# Antibody variants against 4-hydroxybenzoyl-CoA thioesterase

The target is 4-hydroxybenzoyl-CoA thioesterase, a bacterial enzyme from Pseudomonadota. The site consists of several β-strands and nearby loops, and the binder is an antibody Fv. None of these antibodies has been made or assayed, so structures and outcomes alike are computed.

Target sequence: MHFRMPQKVTFKYCDPAGMVFYPRYFEMINDAIEAMFDAVLGWPFEEIHKDRSVPTAAIEVRFDAPSRHGDLLHLDLTLMRIGRTSMALQSQAACAAETRFRAEQTLVCVGPDGRPEPWPDPVRDKVTKLLEGRP

Starting design: VH: QITLKESGPTLVKPTQTLTLTCTVSGFSLTKYSVHWIRQPPGKALEWLGVIRPIGIKHYNAAFMSRLTITKDNSKNQVVLTMNNMDPVDTATYYCARSAGLFIDLDYWGQGTLVTVSS VL: DIQMTQSPSSLSASVGDRVTITCKASQDILIFLAWYQQKPGKAPKLLIYDADDRETGVPDRFSGSGYGTDFTFTISSLQPEDIATYFCQQYLSIPYTFGQGTKLEIK

In silico complex, binder last:
């Protein structure tokens, strides 16, 4: 795990029964990724968006258990691989020790024309260092 | 070191069920996908299917009716089961891993030749 | 399914020659293409991923390029140990599909 973000389940994330409505998990994942880019990679989204973007090219999710209004979740992000223009990562949300959802996704760095562009060298270097701590 | 190794029978009779085991080392099946690929003698590689870290399975539609992929994360094993084998299924069977969606197959097993004949 | 078509299906070249192999996808696959080397009796080995990234430990004479549907793999100066079959593979969409291969021989 390379980044952890706390997330309280507030009312806005819930359906009328007080359970997290599933699209809200994607908002939580995206917020965690934005926070990681700022805190860990040193490249906040407001700097990225001056001349490029980092869209999700694909995502697969498993919903392991429901989350409820008032739950204190943590979102754990783990970087898995970096290419010239792509970055693969896994995410997990848990409440205490109980896993609530898991995801795998690939991000692509794209320029203003929508074509893939390289990660900036400082970003690539930081991700490479994090990946080197793995077998 | 990261390794994958295929094991199982090398000779199967027509109509029998093939079971192959991919034993992995140096990585966790809870974090990496494992794919099964085969190569008939002298022919192109054919992707059979994948089991994802989160348990989702995808099969090539051409094999879906007779193919099952399962895993045991604690035993570091991925199992391919293929029913109703036919001589055209004679091939070298490989397991390989990927690190995530839209990611190449970075490590492959050595492969095991399975011959289907009477 | 996305079909991957390689050209040529076989190729003979001399040591030191520049070798080029092409791969065409039936649909836009962006950058999600790999090139593998398979020597006789061996498993495929990843050489190039994401169209143009060399895998760790792969000599710099191997390169890739392309985006969308048309991809090129190049060996800048052929060596005797490069005798193999080379495959492209797309990994944008399931089923993952491979080109039919290019058998490379030394004259």
């Amino acid at each position: 795990m390379h980044f952890r973000m706390p997330q309280k389940v507030t009312f806005k994330y819930c359906d009328p029964a007080g359970m997290v409505f599933y699209p809200r998990y994607f908002e939580m994942i995206n917020d965690a990724i934005e926070a990681m880019f700022d805190a860990v990679l040193g490249w906040p989204f407001e700097e990225i968006h001056k001349d490029r973007s980092v869209p999700t090219a694909a995502i697969e999710v498993r919903f392991d258990a429901p989350s409820r209004h008032g739950d204190l979740l943590h979102l754990d992000l783990t970087l898995m691989r970096i290419g010239r223009t792509s970055m693969a990562l896994q995410s997990q949300a848990a409440c205490a020790a109980e896993t609530r959802f898991r995801a795998e996704q690939t991000l692509v760095c794209v320029g203003p024309d929508g074509r893939p562009e390289p990660w900036p060298d400082p970003v690539r270097d930081k991700v490479t260092k994090l990946l080197e701590g793995r077998p | 070191q990261i390794t994958l190794k295929e094991s199982g029978p090398t000779l199967v009779k027509p109509t029998q069920t093939l079971t192959l085991t991919c034993t992995v080392s140096g990585f966790s099946l809870t974090k990496y996908s494992v794919h099964w690929i085969r190569q008939p003698p002298g022919k192109a590689l054919e992707w059979l299917g994948v089991i994802r870290p989160i348990g989702i399975k995808h099969y090539n539609a051409a094999f879906m009716s007779r193919l099952t992929i399962t895993k045991d994360n604690s035993k570091n094993q991925v199992v391919l089961t293929m029913n109703n084998m036919d001589p055209v299924d004679t091939a070298t069977y490989y397991c390989a891993r990927s690190a995530g969606l839209f990611i190449d197959l970075d490590y492959w097993g050595q492969g095991t030749l399975v011959t289907v004949s009477s | 399914d996305i079909q991957m078509t390689q050209s040529p299906s076989s190729l003979s070249a001399s040591v030191g020659d520049r070798v080029t192999i092409t791969c065409k996808a039936s649909q836009d696959i962006l950058i999600f293409l790999a090139w593998y080397q398979q020597k006789p009796g061996k498993a495929p080995k990843l050489l190039i991923y994401d169209a143009d990234d060399r895998e760790t430990g792969v000599p710099d004479r191997f390169s890739g390029s392309g985006y969308g549907t048309d991809f090129t793999f190049t060996i800048s100066s052929l060596q005797p140990e490069d005798i193999a079959t080379y495959f492209c593979q797309q990994y944008l969409s399931i089923p993952y599909t491979f080109g039919q291969g290019t058998k490379l021989e030394i004259k």

Binder residues are marked HC (heavy chain) or LC (light chain), and unmarked residues belong to the target. Numbering is sequential along each chain. Each candidate is built on and compared with the current lead, initially the starting design.

## The light chain contacts and CDR-H2

The first candidate carries LC Y49D, at a framework tyrosine that rests against G83. Predicted binding is about the same, and the mutation is not kept. The aspartate forms a salt bridge with R81, which may simply offset the lost packing.

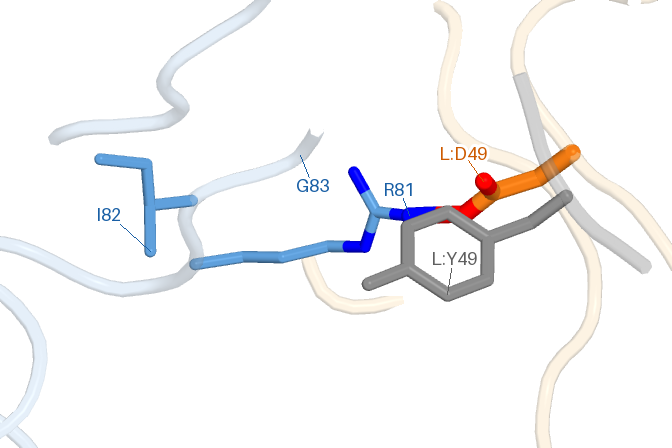
LC Y49D beside R81, I82 and G83, with the old side chain in gray, the new one in orange and target residues in blue. Only one of the repeated predictions is pictured each time, with dashes for its possible hydrogen bonds; the discussion ignores those that don't recur across predictions.

HC I56D and LC I31Y replace isoleucines that touch E60 and P116, respectively. This candidate is expected to be a weaker binder. It cannot be placed reliably on the target, so contacts offer no explanation.

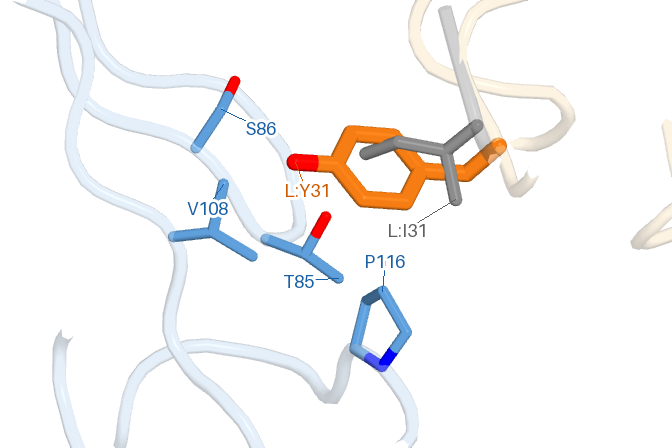
LC I31Y with T85, S86, V108 and P116.

The next candidate pairs HC I54N with HC I56Y. HC I54 lies against R62 and R102, with a backbone hydrogen bond to R62, while HC I56 meets E60. A stronger binder is expected, and it becomes the current lead. The antibody shifts: the asparagine stays against R102, and the tyrosine leans on R62 and hydrogen bonds to D64 and R102. Polar groups may suit this charged patch, though neither mutation can be credited alone.

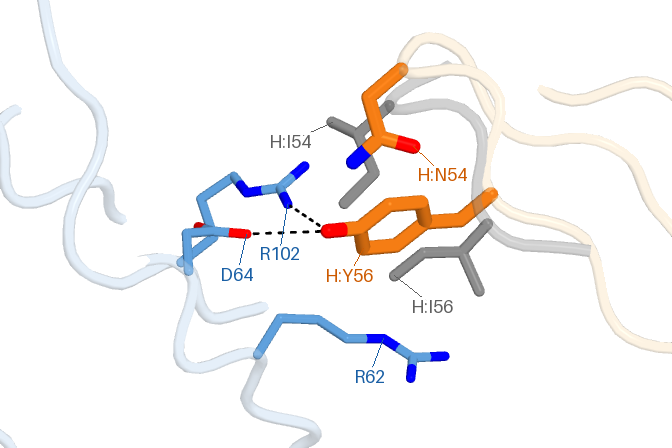
HC I54N and HC I56Y near R62, D64 and R102, with the old binder laid onto the new pose.

## The heavy chain loops over the strands

HC G100H adds a side chain where glycine only grazes E104, and LC Y49D removes a ring now lying against R81. Together they are expected to give a weaker binder. The histidine contacts A88, E104 and Q105 and hydrogen bonds to the backbones of L89 and Q105. The aspartate pairs with R81, but HC D104 and LC E55 lose their salt bridges to that arginine, a cost that may outweigh the gains.

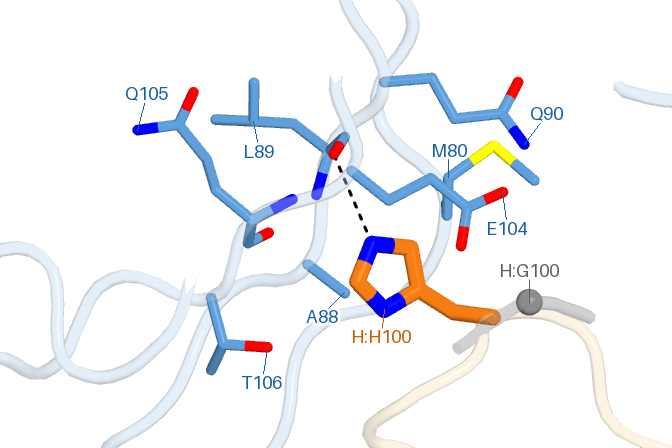
HC G100H among A88, L89, E104 and Q105.

HC K31E reverses the charge of a residue whose backbone hydrogen bonds to R134. It comes with HC L101V, which shortens a leucine that touches E60 and bonds through its backbone to E104. The result is expected to be a stronger binder, and both mutations are kept. The valine retains these contacts and also packs against E104, although HC R52 loses its salt bridge there. The glutamate only brushes R134. A closer fit, or the removal of positive charge near that arginine, could explain the gain.

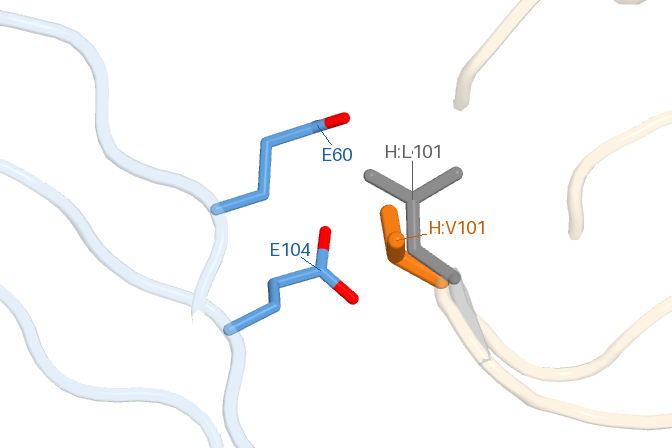
HC L101V beside E60 and E104.

HC Y56T replaces a tyrosine that now both contacts and hydrogen bonds to R62, while HC D104P replaces a salt-bridge partner of R81. The expectation is a weaker binder, so the current lead stands. Both new residues scarcely reach their arginines, and a new hydrogen bond from LC Y49 to the I82 backbone apparently does not compensate.

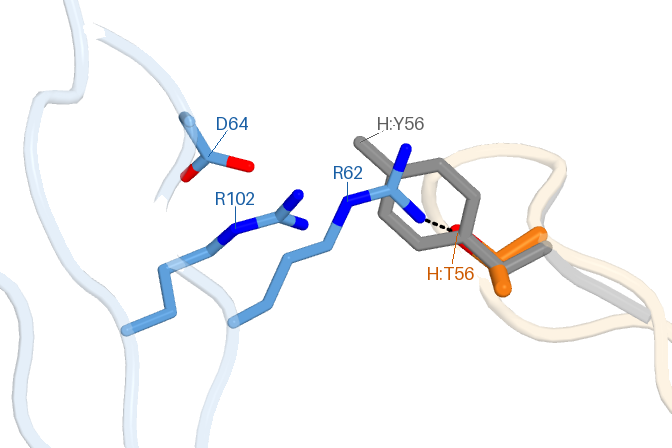
HC Y56T with R62, D64 and R102.

In the following candidate, HC Y56I replaces the same tyrosine beside R62, and HC P53F replaces a proline with no consistent target contact. Expected to be a stronger binder, it takes over as the current lead. The phenylalanine spreads across Q90, R102, A103 and E104, and the isoleucine stays against R62. Elsewhere, HC E31 gains a salt bridge with R134 and HC F27 reaches P135. Covering unused strand surface is a plausible reason, although the mutations are not separated.

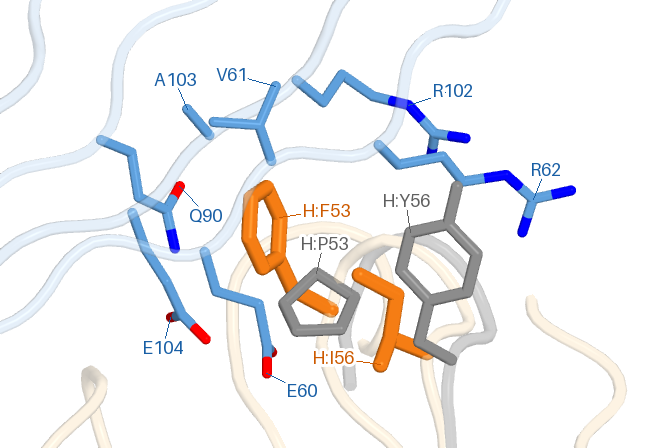
HC Y56I and HC P53F near R62, Q90, R102, A103 and E104, with the old binder laid onto the new pose.

On its own, HC F102A removes a CDR-H3 ring that sits against A57 and A58. This variant is expected to be a stronger binder and is carried forward. The alanine makes only glancing contact with A58 and T106, while HC H58 settles against E60. The contacts do not readily explain the gain, but the ring may have crowded the interface.

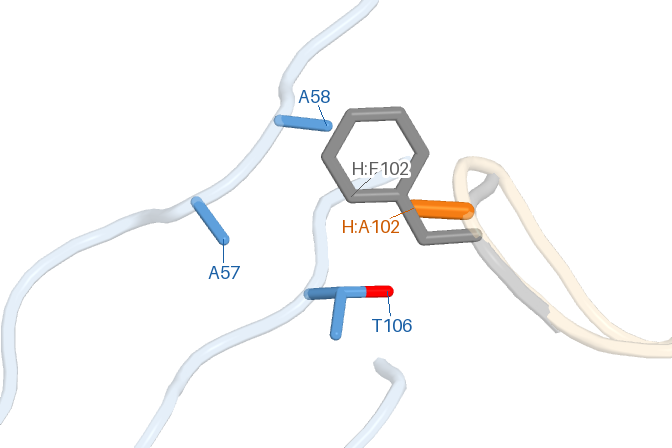
HC F102A beside A57, A58 and T106.

HC A102G trims that lightly engaged alanine, and HC D106G removes a side chain with no regular partner on the target. The pair is expected to yield a weaker binder and is set aside. HC G102 just reaches T106, HC G106 remains unengaged, and HC R97 loses its hydrogen bond to the P135 backbone. The added glycines may make CDR-H3 too flexible.

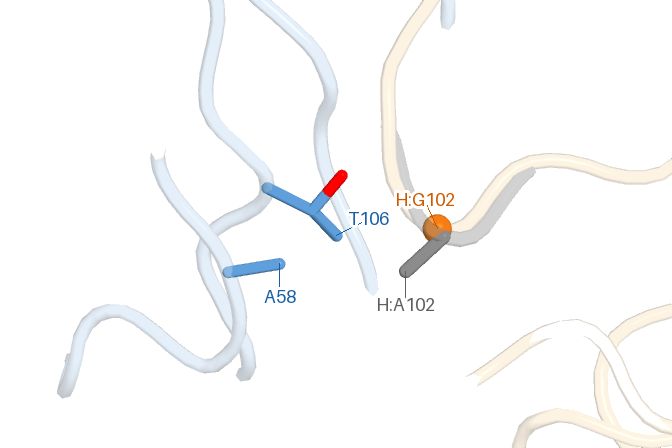
HC A102G with A58 and T106.

## The R102 patch and the flanking loops

HC Y32R replaces a ring that touches M80 and P135 and hydrogen bonds to the P135 backbone. Its companion, HC N54L, replaces an asparagine that now packs against and hydrogen bonds with R62 and R102. A far weaker binder is expected. The new arginine keeps the P135 bond but sits near R134, where repulsion is likely. The leucine loses the hydrogen bonds with R102, and HC F53 loses contact with R102 and A103. Either mutation could be responsible.

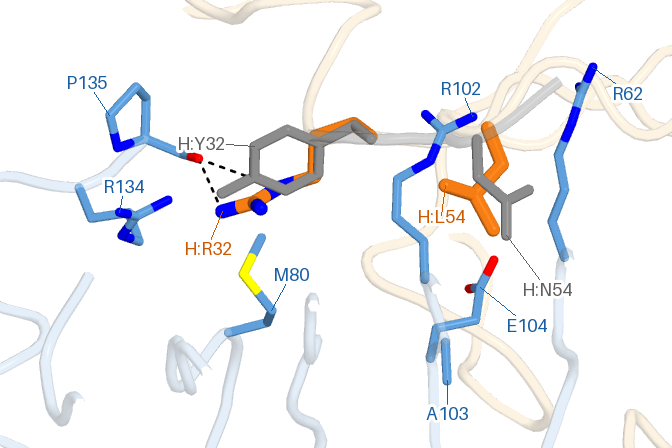
HC N54L and HC Y32R with R62, M80, R102, R134 and P135.

HC F53Y adds a hydroxyl to the ring covering Q90, R102, A103 and E104. This single mutation is expected to produce a far weaker binder. The tyrosine hydrogen bonds to Q90 and E104 but leaves R102 and A103, and HC N54 loses its backbone bond to R102. The longer side chain probably cannot sit as phenylalanine does, and so disturbs its neighbour.

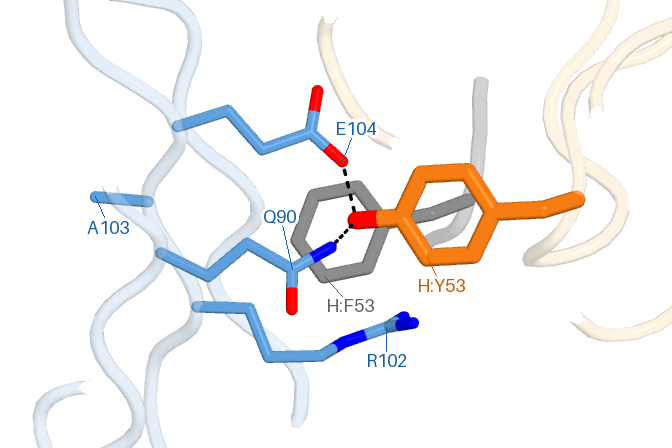
HC F53Y among Q90, R102, A103 and E104.

In CDR-L1, LC I31H changes an isoleucine resting on V108 and P116. The candidate is expected to be a weaker binder. Histidine touches the same residues, but LC F32 loses contact with T106. An aliphatic side chain likely matches this nonpolar patch better than a flat, polar ring.

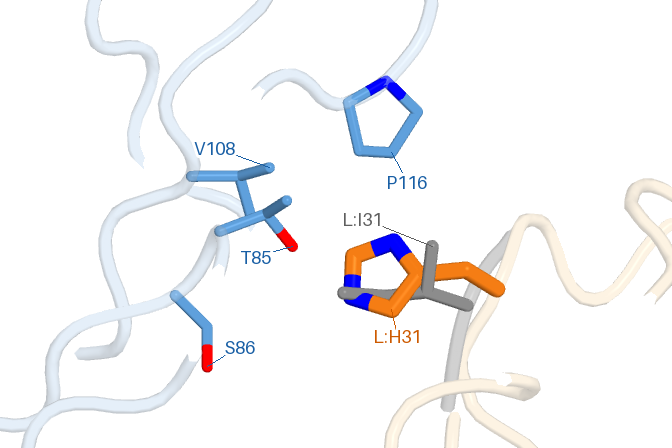
LC I31H near T85, S86, V108 and P116.

HC F53H puts a smaller ring at the position spanning Q90 and R102 to E104, while HC R97M replaces the arginine bonded to the P135 backbone. Expected binding is essentially unchanged, and the current lead remains. The histidine contacts Q90 and E104 and hydrogen bonds to the latter, while the methionine and HC Y107 lie against P135. A compact polar ring thus seems tolerable, unless the new packing masks a cost.

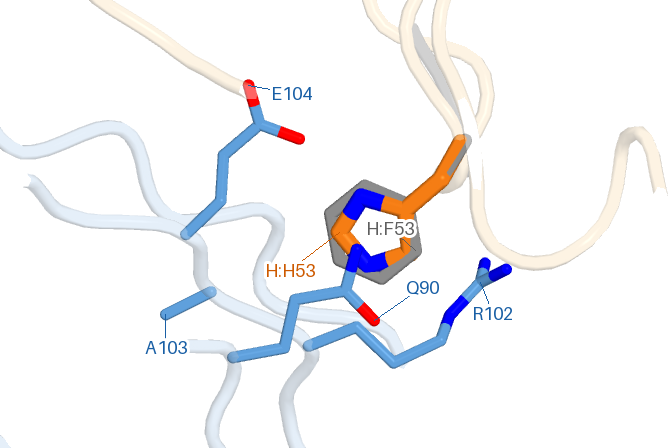
HC F53H with Q90, R102, A103 and E104.

HC N54Y and HC H58Y replace the asparagine engaged with R62 and R102 and a histidine that touches and hydrogen bonds to E60. The combination is expected to be a far weaker binder. HC Y54 bonds to E60 and reaches E104 but gives up the hydrogen bonds with R102, while HC Y58 keeps only the packing against E60. The leucine variant also lacks the R102 bonds, which suggests that they matter, though neither candidate isolates them.

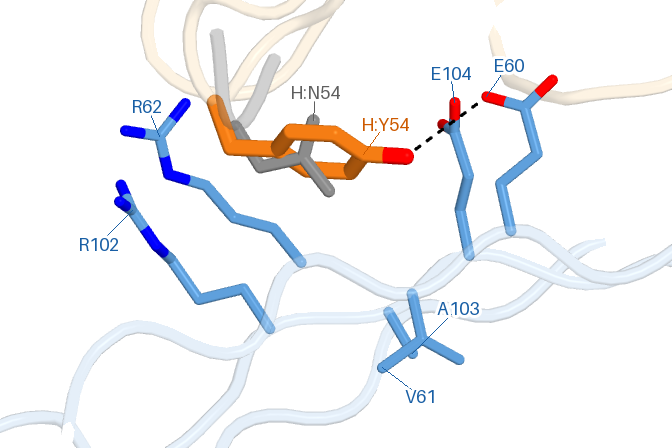
HC N54Y beside E60, R62, R102 and E104.

HC E31K changes the glutamate paired with R134, and HC F53R changes the ring lying across Q90 and R102 to E104. Here the prediction is a far weaker binder. The arginine forms a salt bridge with E104 and hydrogen bonds to Q90 and the backbones of S91 and A103. However, packing against R102 and A103 disappears, as do the R134 salt bridge and several contacts with P135. The new polar contacts apparently cannot repay these losses.

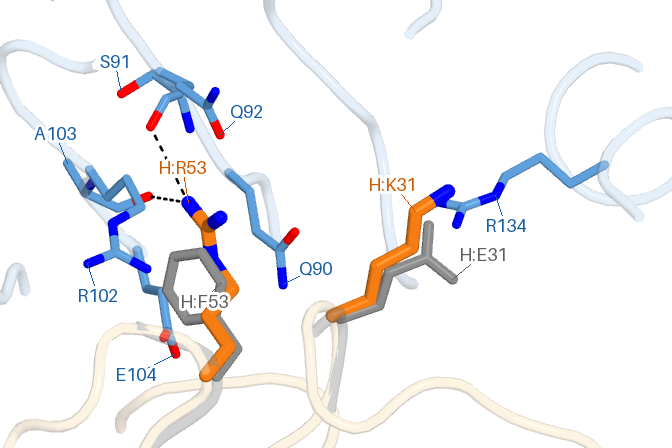
HC F53R and HC E31K with Q90, S91, A103, E104 and R134.

HC A99Y enlarges an alanine that skims M80, A88 and E104, and is combined with HC F53Y at the ring beside Q90 and R102. This candidate is expected to be a far weaker binder. No dependable structure of the complex emerges, and since HC F53Y alone is already unfavorable, the effect of HC A99Y is unknown.

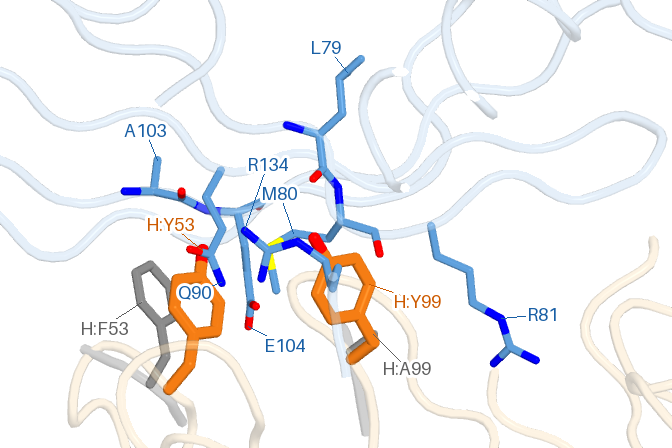
HC F53Y and HC A99Y near M80, Q90, A103 and E104, with the variant laid onto the earlier design's pose.

## The interface as a whole

The best design in the series is the candidate that introduces HC F102A. It also carries HC K31E, HC P53F, HC I54N and HC L101V, with HC I56 as at the start. It is expected to be a far stronger binder than the starting design, and its interface is modelled with confidence.

Final design: VH: QITLKESGPTLVKPTQTLTLTCTVSGFSLTEYSVHWIRQPPGKALEWLGVIRFNGIKHYNAAFMSRLTITKDNSKNQVVLTMNNMDPVDTATYYCARSAGVAIDLDYWGQGTLVTVSS VL: DIQMTQSPSSLSASVGDRVTITCKASQDILIFLAWYQQKPGKAPKLLIYDADDRETGVPDRFSGSGYGTDFTFTISSLQPEDIATYFCQQYLSIPYTFGQGTKLEIK

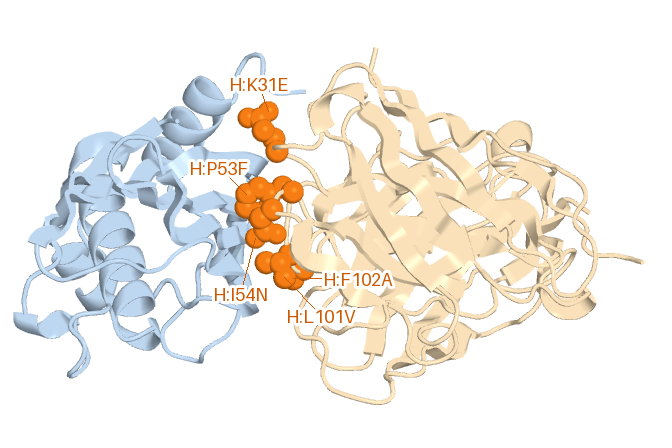
The whole final complex, with the target in pale blue, the binder in pale orange and side chains that differ from the start as orange spheres.

Over the strands, the predictions favor a compact ring at HC 53, with phenylalanine best supported, and asparagine at HC 54 to hydrogen bond with R102. HC R52 pairs with E60 and E104, and HC H58 bonds to E60. In CDR-H3, modest nonpolar side chains are favored: valine at HC 101 and alanine at HC 102.

Around this centre, acidic residues meet the target's arginines, with HC E31 at R134, HC D104 at R81 and LC D52 at R84. HC Y32 covers M80 and P135, and the aliphatic LC I31 suits V108 and P116.

The predictions most directly disfavor tyrosine at HC 53, phenylalanine at HC 102 and histidine at LC 31. Paired mutations also argue against positive charge near R134, arginine at HC 53, bulky replacements at HC 54 and extra glycines in CDR-H3. Across this site, they favor preserving existing packing and hydrogen bonds over adding polar contacts that displace them.